# Fitting an antibody to a greasy patch ringed with charge

The site on this DUF3562 domain-containing protein from Mycobacteriaceae posed a mixed chemical problem. Phenylalanines on its helices and a proline and isoleucine in the connecting loop offered a greasy surface, but arginines and an aspartate lay close by. An antibody had to cover the hydrophobic side chains while leaving the charged ones either a partner or access to water.

Target sequence: MIELSEQQIIDQLAQRLADAHVSVAPDRVAAVVHQEYSRFTGSPIRDFVPLFVERNARAELSRLGC

Starting antibody Fv: VH: EVQLVQSGAEVKKPGSSVKVSCKASGYTFSDYLTSWVRQAPGQGLEWMGEIFALVDEAFYAQKFQGRVTITADESTSTAYMELSSLRSEDTAVYYCARWDGATLSYDYWGQGTLVTVSS VL: NFMLTQPHSVSESPGKTVTISCTRSSGSIGDSDVQWYQQRPGSAPTTVIYRDDERPSGVPDRFSGSIDSSSNSASLTISGLKTEDEADYYCQSSDKDNSSYVFGGGTKLTVL

The predicted pose of the binder on its target:
């Protein structure tokens, strides 16, 4: 079975969010996603990280697109 | 509303084990971490470990490795903490708490469970 | 592992301002966000500050948090002290190197 790495999952998330938030530049979307991702560097359990990175990034992007 | 309801107080003998339950309601249990934190009488808070119920993944503080087991039952939205080989210094109030990845903090706590270890 | 050191107790009069320190023993205080919890006797802790300086909904704006890189510490400041602020206060951060969460030793605040 092919498994995506944590970084690959985050990269796919950044692309998906860039596609969904056309009013925000793709480079800015990627920056928001990676900023949120960096907050979880020390978290012991990793499997929840993409869930919260997505939630946090969506909230920030909504503020920027206004 | 978010609630964490813990099982009742227990009195245990040295060398035995205790298992404390923490039933979650008012939120999607599998979307959050649940942590266990204890507080000995007159002392501060001490982190014991946590679990992500969605994938049954637990992590334990080094001090408790080998003595603590944290589990979850998604169907009942309940987390469990079992501490074995009890000693008198394990007498404490044991809390469960929800960890929120948006704030990186414990936003809701159970009421606490007093475990007394005495001979 | 690092430790978070707090004063054992502080006291101040109603209406005045108190600051509770939280000093990190090794590594930088800025490496991880700092949270502050209030615990009244017989009760579970509640969050008063998260992410260094943010307040949850319902926490009065007289509670504030700050970071001082030069002293490697965080501070909780409570202005306009009220008798209901009398409680134990704990700082908390994460230990990236040991994948764990660290609480300060706690500070008993007395409002005279």
């Amino acid at each position: 079975m092919i498994e995506l790495s944590e970084q690959q999952i985050i990269d796919q998330l950044a692309q998906r969010l860039a596609d969904a938030h056309v009013s925000v530049a793709p480079d800015r979307v990627a920056a928001v996603v990676h900023q949120e991702y960096s907050r979880f560097t020390g978290s012991p359990i990793r499997d929840f990280v993409p869930l919260f990175v997505e939630r946090n990034a969506r909230a920030e992007l909504s503020r920027l697109g206004c | 509303e978010v609630q964490l309801v813990q099982s009742g107080a227990e009195v245990k003998k040295p060398g035995s084990s205790v298992k404390v339950s923490c039933k979650a309601s008012g939120y999607t249990f599998s979307d959050y971490l649940t942590s266990w934190v204890r507080q000995a009488p007159g002392q501060g808070l001490e982190w014991m470990g946590e679990i992500f119920a969605l994938v049954d993944e637990a992590f334990y503080a080094q001090k408790f490795q080998g003595r603590v087991t944290i589990t979850a039952d998604e169907s009942t939205s309940t987390a469990y903490m079992e501490l074995s080989s009890l000693r008198s210094e394990d007498t404490a109030v044991y809390y469960c708490a929800r960890w929120d990845g948006a704030t990186l903090s414990y936003d809701y706590w159970g009421q606490g469970t007093l475990v007394t270890v005495s001979s | 592992n690092f430790m978070l050191t707090q004063p054992h107790s502080v006291s101040e009069s109603p209406g005045k301002t108190v600051t509770i320190s939280c000093t990190r023993s090794s590594g930088s205080i800025g490496d991880s966000d700092v949270q502050w919890y209030q615990q009244r006797p017989g009760s579970a802790p509640t969050t008063v500050i998260y992410r260094d300086d943010e307040r949850p909904s319902g926490v009065p704006d007289r509670f504030s948090g700050s970071i001082d890189s030069s002293s490697n510490s965080a501070s909780l400041t409570i202005s306009g002290l009220k008798t209901e602020d009398e409680a134990d206060y704990y700082c908390q951060s994460s230990d990236k190197d040991n994948s764990s969460y660290v609480f300060g030793g706690g500070t008993k605040l007395t409002v005279l």

Residues are numbered sequentially along each chain, without an antibody numbering scheme. All structures and outcomes here were computed, and none was confirmed by experiment. Each variant was built from, and compared with, the best design up to that point, called the reference.

## The heavy chain and the aromatic patch

Heavy-chain D100→I, in CDR-H3, was expected to hurt. The aspartate had only grazed target F52. Although isoleucine might seem a better neighbor for an aromatic ring, the variant could not be placed reliably on the target, and that faint original contact did not explain why. The starting design remained the reference.

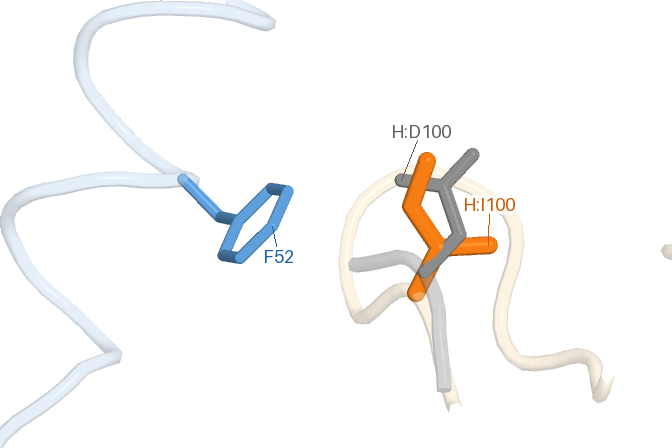
Heavy-chain D100→I is overlaid on the reference pose near target F52, with the old side chain in gray, the new one in orange and the target in blue. Throughout, dashed lines are the polar contacts of just the one model drawn; a bond that most other predictions lack is treated as absent in the text.

Heavy-chain L33→I, in CDR-H1, was predicted to be advantageous. Leucine had rested against target I45 and F48, whereas isoleucine met F48 and F52, and the antibody shifted on the site. Heavy-chain V55 and F59 gained contact with target F48, heavy-chain F52 left target I45 and D47 for target F52, and heavy-chain E57 lost touch with target I45.

Isoleucine branches closer to the backbone than leucine does, and that change of shape seems to have centered the heavy chain on the target's aromatic rings. This variant became the reference.

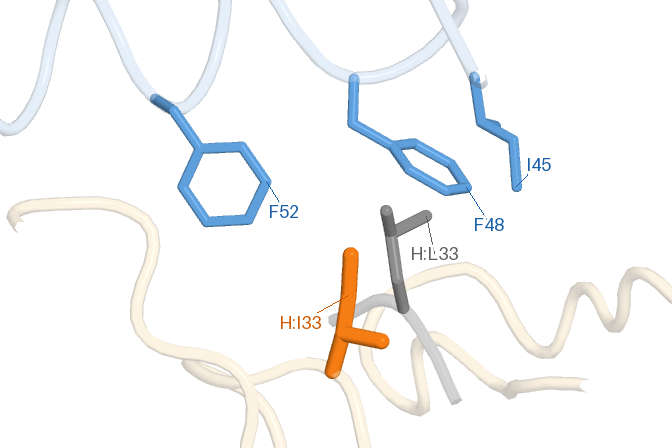
Heavy-chain L33→I is shown with target I45, F48 and F52.

Pairing heavy-chain L104→W in CDR-H3 with light-chain K96→S in CDR-L3 was expected to hurt badly. The leucine had lain against target R39 and F40, while the lysine brushed the target loop from T41 to P44. No dependable pose emerged. Tryptophan may have been too bulky for the leucine's place, but the two effects could not be separated, and neither substitution was kept.

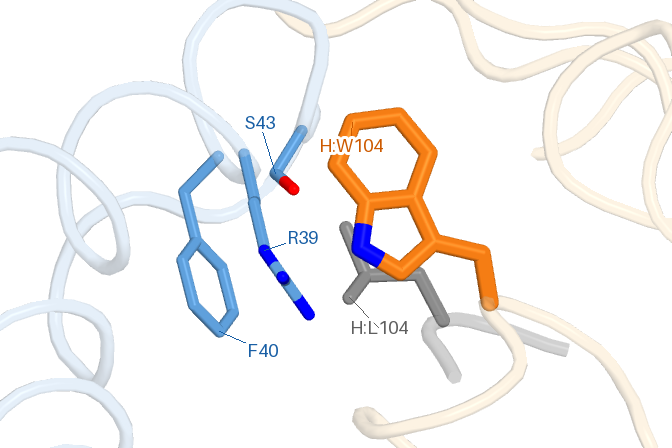
Heavy-chain L104→W is overlaid on the reference pose beside target R39, F40 and S43.

The CDR-H3 substitution heavy-chain G101→D was predicted to be damaging, and the reference stood. Glycine had used its backbone to hydrogen-bond with target N56. With aspartate there, the antibody's position became uncertain, suggesting that the loop, in these surroundings, did not readily accommodate the added charged side chain.

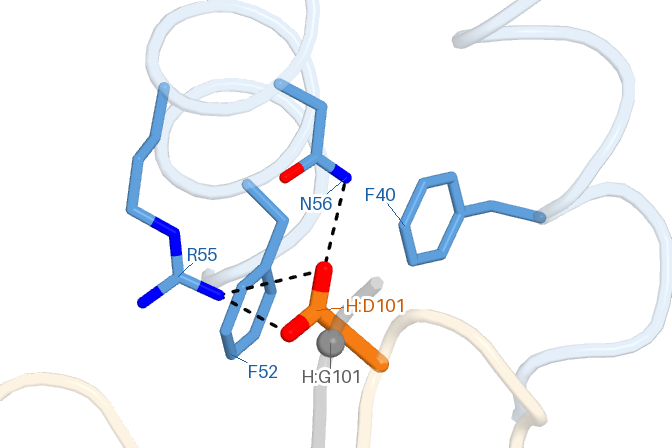
Heavy-chain G101→D appears among target F40, F52, R55 and N56.

Heavy-chain F59→W in CDR-H2, together with heavy-chain W99→L in CDR-H3, was predicted to be severely damaging. In the reference, F59 covered target I45 and F48, and W99 leaned on target F52. The variant gave no trustworthy complex and was dropped. Enlarging one aromatic side chain while removing another plausibly spoiled the fit over the hydrophobic patch, though either change could have been responsible.

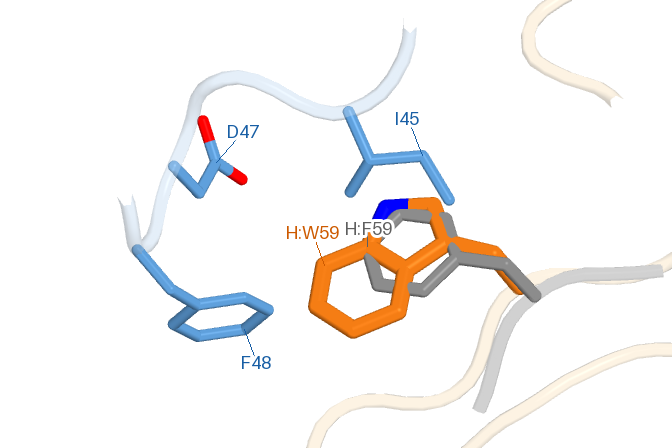
Heavy-chain F59→W is drawn with target I45, D47 and F48.

## The polar rim

Reversing a CDR-H2 charge with heavy-chain E57→K was expected to hurt greatly. The glutamate had sat near target D47, placing two negative charges together, so lysine looked attractive on paper. Yet the prediction settled on no clear binding mode, a result the reference contacts did not account for. The reference kept its glutamate.

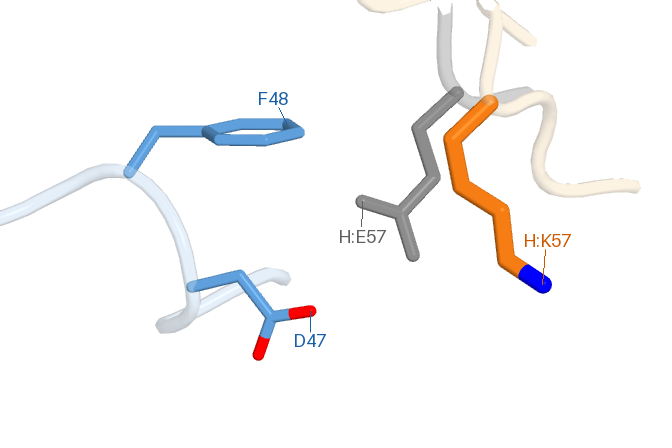
Heavy-chain E57→K is superimposed on the reference pose near target D47 and F48.

A variant combining heavy-chain G101→S with light-chain Y101→K, in CDR-L3, was predicted to be highly damaging. It altered both the residue whose backbone bonded to target N56 and the tyrosine that lay against target P44, and no reliable pose remained. Aromatic rings make good partners for proline, so losing the tyrosine may have mattered, but the serine could also have contributed. Both were discarded.

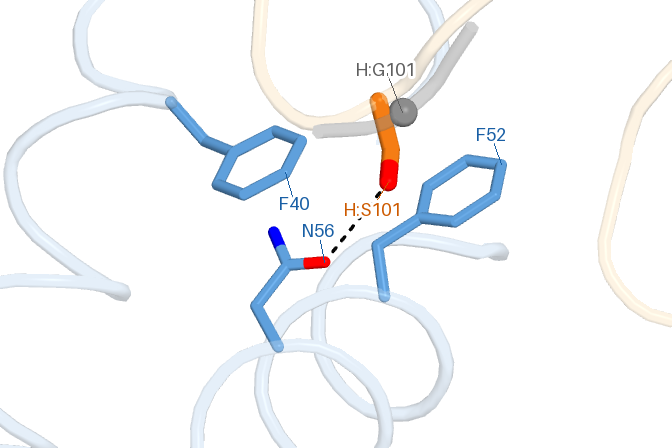
Heavy-chain G101→S is shown beside target F40, F52 and N56.

In CDR-H1, heavy-chain D31→Q was expected to do substantial harm. Aspartate had held target R55 through both a salt bridge and a backbone hydrogen bond. Glutamine is longer and has no charge to offer an arginine, and the variant lacked a well-defined position on the target. The charge pair probably anchored this edge of the interface, and D31 stayed.

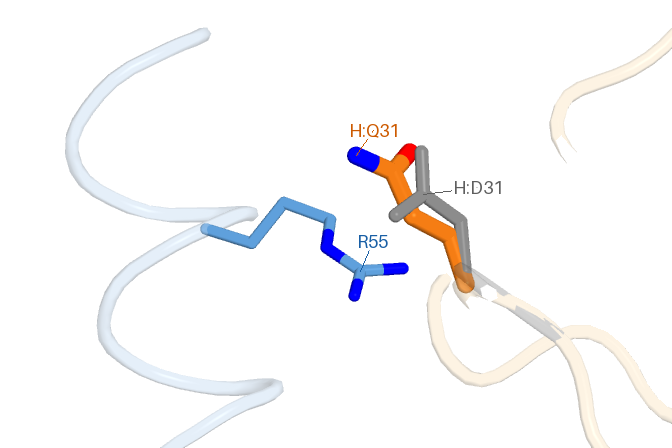
Heavy-chain D31→Q is overlaid on the reference pose next to target R55.

## The light chain and the target loop

Light-chain S32→K in CDR-L1 and light-chain S99→N in CDR-L3 were together predicted to be very damaging. S32 had hydrogen-bonded to the backbone of target G42, and S99 had skimmed target P44 and I45. Both replacements were larger and may have crowded the target loop, but without a credible pose neither could be singled out. The reference was unchanged.

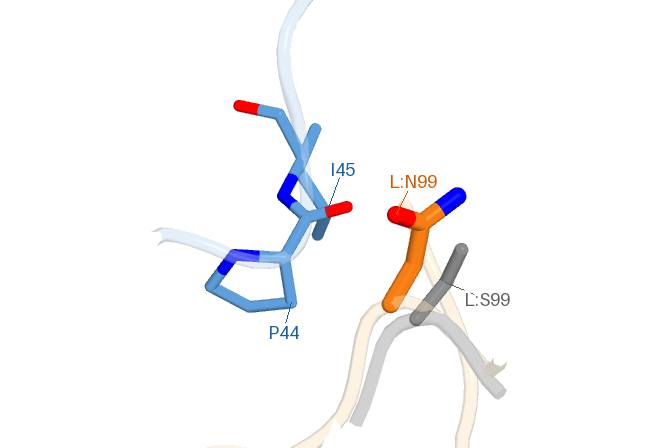
Light-chain S99→N is laid over the reference pose near target P44 and I45.

Light-chain S94→I, in CDR-L3, was expected to hurt severely. Serine was already in contact with target P44, and the isoleucine variant could not be positioned with any certainty. A hydrophobic side chain can suit a proline when there is space for it, and here there was probably too little. The substitution was set aside.

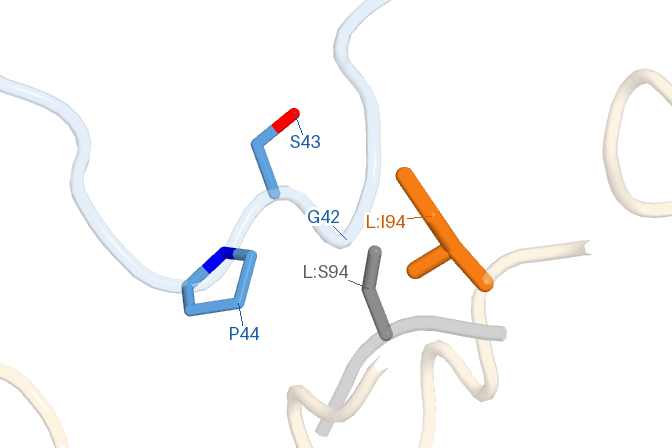
Light-chain S94→I appears with target G42, S43 and P44.

For light-chain K96→W, the prediction was heavy damage. The flexible lysine had made glancing contacts along target T41, G42, S43 and P44. A broad, rigid ring may have been unable to follow that stretch of backbone, although the modelled complex was too uncertain to show it. Lysine was retained.

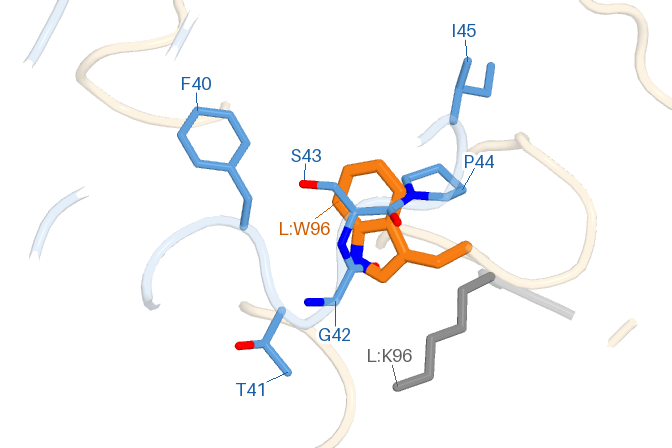
Light-chain K96→W is overlaid on the reference pose along target residues F40 to I45.

## The heavy-chain loops along the helices

Changing CDR-H3 with both heavy-chain W99→V and L104→K was expected to hurt a great deal. These residues had supplied hydrophobic cover, W99 for target F52 and L104 for target R39 and F40. Valine offers much less surface than tryptophan, and lysine would bring a positive charge toward an arginine. Either could explain why no convincing pose formed, and the pair was dropped.

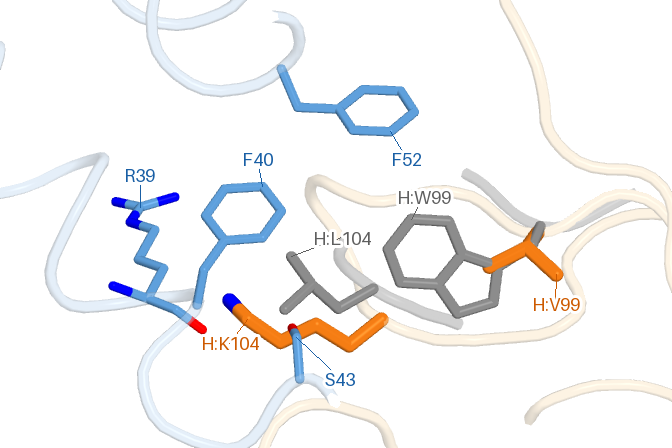
Heavy-chain W99→V and L104→K are superimposed on the reference pose with target R39, F40, S43 and F52.

Heavy-chain G101→E was predicted to be strongly damaging and was not kept. In place of the glycine and its backbone bond to target N56 came a long acidic side chain and an unresolved binding mode. The setback was larger than with aspartate in the same reference, perhaps because the extra methylene was harder to house.

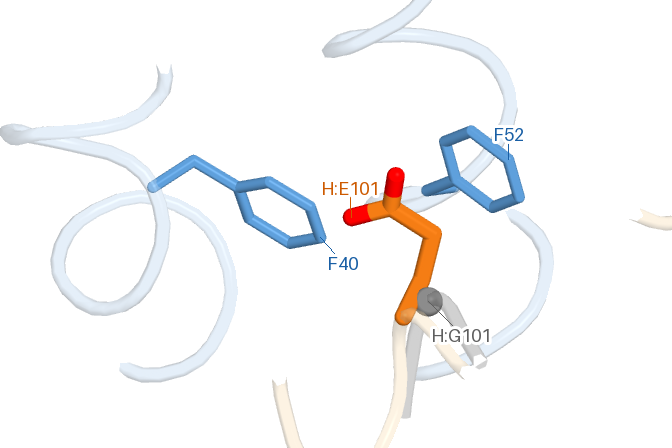
Heavy-chain G101→E is laid over the reference pose beside target F40 and F52.

When heavy-chain G101→D was combined with heavy-chain L104→M, the pair was expected to hurt. The original residues had engaged target N56, R39 and F40, and what their replacements touched could not be established. Methionine is a flexible, hydrophobic stand-in for leucine, but the outcome resembled that of the aspartate alone. The reference stayed as it was.

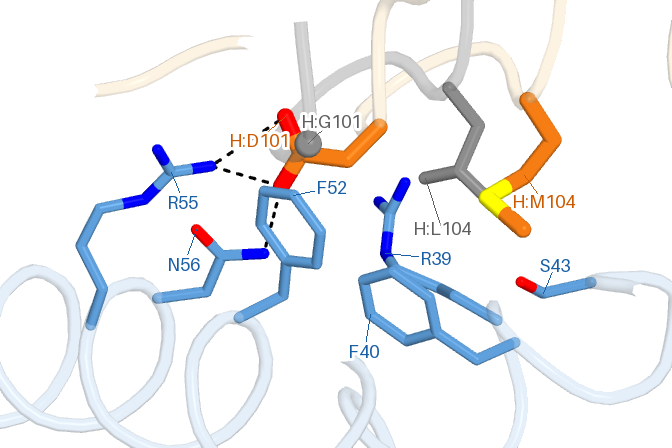
Heavy-chain G101→D and L104→M are shown with target R39, F40, F52, R55 and N56.

Heavy-chain E57→K joined with heavy-chain A102→Q, in CDR-H3, was expected to help. The lysine replaced the like-charge encounter at target D47 with a salt bridge and also lay against target F48. The glutamine lightly touched target R39 and N56, where alanine had brushed only N56.

The same lysine had been very damaging alone, so the salt bridge could not take all the credit. Adding the glutamine reversed the outcome, though its faint contacts did not reveal how. Both substitutions entered the reference.

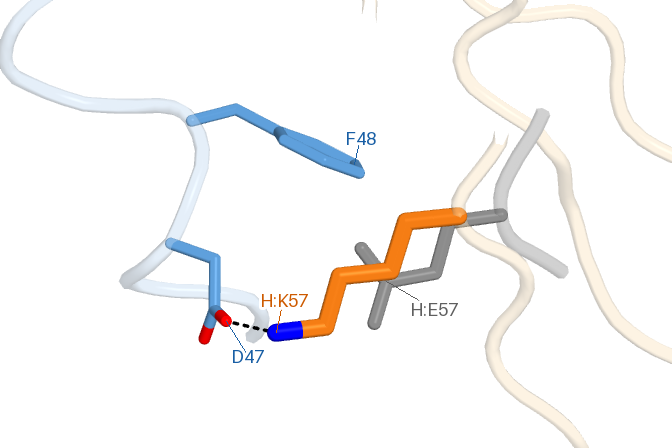
Heavy-chain E57→K is drawn beside target D47 and F48.

On that background, heavy-chain G101→D with heavy-chain Q102→V was predicted to be advantageous. Where glycine had offered only a backbone bond to target N56, aspartate hydrogen-bonded to N56, formed a salt bridge with R55 and nestled against target F52. Valine traded the glutamine's light touches for a backbone hydrogen bond to target R39. Elsewhere, light-chain S32 gained packing against target G42, while heavy-chain F52 lost contact with target L51.

Aspartate had been unfavorable here in earlier variants, so its value apparently depended on heavy-chain V102, K57 or both. This variant took over as the reference.

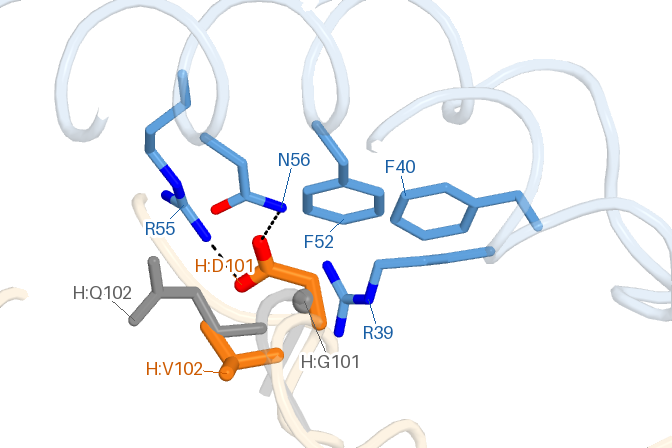
Heavy-chain G101→D and Q102→V appear with target R39, F40, F52, R55 and N56.

Heavy-chain D101→S was expected to hurt sharply. Serine still touched target F52 and made hydrogen bonds to R55 and N56, but the salt bridge was gone, as was the packing of light-chain S32 against target G42. With so much else preserved, the likeliest reading was that a neutral hydrogen bond could not replace a negative charge beside R55. The aspartate stayed.

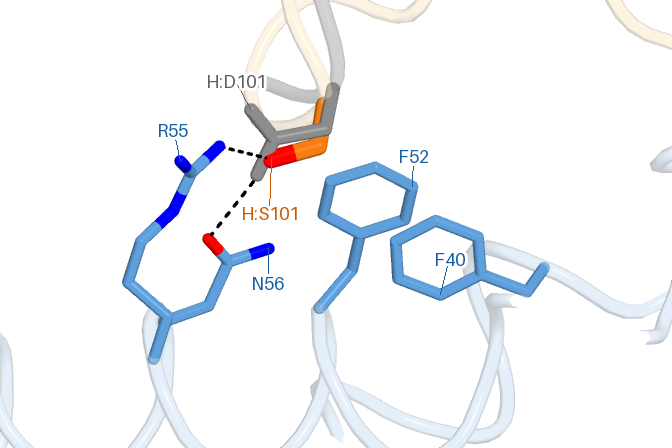
Heavy-chain D101→S is shown among target F40, F52, R55 and N56.

## CDR-L3 beside the target proline

Light-chain S94→G was expected to help. Serine had pressed against target P44, and glycine hardly reached it, but the surrounding contacts rearranged. Light-chain D33 took over from S32 in packing against target G42 and added a hydrogen bond between the two backbones. Heavy-chain F52 regained target L51, and the close approach of positive charges between light-chain R51 and target R39 was relieved.

Taken with the isoleucine result, this suggested that less bulk at position 94 let the light chain settle more comfortably against the target loop. The glycine was kept.

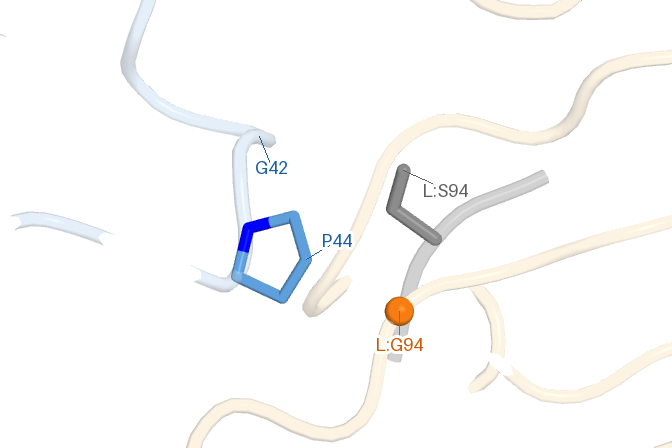
Light-chain S94→G is drawn with target G42 and P44.

## The whole interface

That variant was the best of the series, with a confidently modelled interface and a predicted standing far above the starting design. It carried heavy-chain L33→I, E57→K, G101→D and A102→V, along with light-chain S94→G.

Its sequence: VH: EVQLVQSGAEVKKPGSSVKVSCKASGYTFSDYITSWVRQAPGQGLEWMGEIFALVDKAFYAQKFQGRVTITADESTSTAYMELSSLRSEDTAVYYCARWDDVTLSYDYWGQGTLVTVSS VL: NFMLTQPHSVSESPGKTVTISCTRSSGSIGDSDVQWYQQRPGSAPTTVIYRDDERPSGVPDRFSGSIDSSSNSASLTISGLKTEDEADYYCQSGDKDNSSYVFGGGTKLTVL

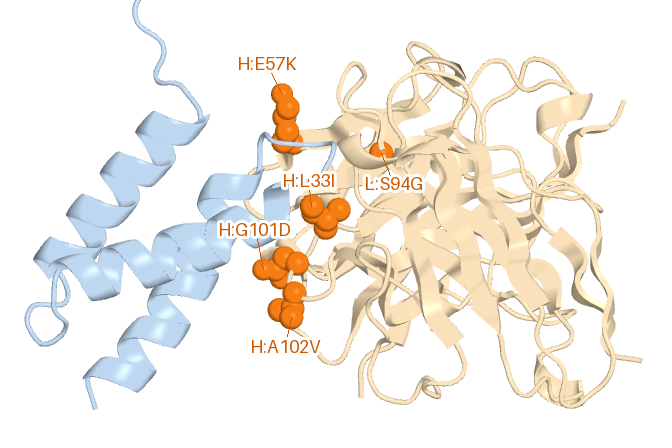
The complete final complex shows the target in pale blue and the antibody in pale orange, with side chains that differ from the start as orange spheres.

At the center, the predictions favored closely fitted hydrophobic cover. Heavy-chain I33, F52, V55, F59 and W99 collectively covered target F48, L51 and F52. Heavy-chain L104 met target F40, and heavy-chain W47, E50 and F59 surrounded target I45. Shape counted, since isoleucine was preferred to the equally large leucine at heavy-chain position 33.

At the rim, they favored two aspartates for target R55, heavy-chain D31 and D101, with the backbones of D101 and V102 bonding to target R39. Heavy-chain K57, D101 and V102 are best treated as a set, because the lysine and aspartate were each predicted to be damaging alone. In the final model, K57 kept its contact with target F48 but no longer bridged to D47.

Along the target loop, the favored light chain had glycine at position 94, a backbone bond from D33 to target G42, a flexible K96 reaching the backbone of target T41, and an aromatic Y101 against target P44 and I45.

The predictions argued against neutralizing either partner of target R55, or placing bulky hydrophobic residues at light-chain positions 94 and 96. Replacing heavy-chain F59, W99 or L104, or light-chain Y101, also looked risky, although those positions were only ever changed alongside another.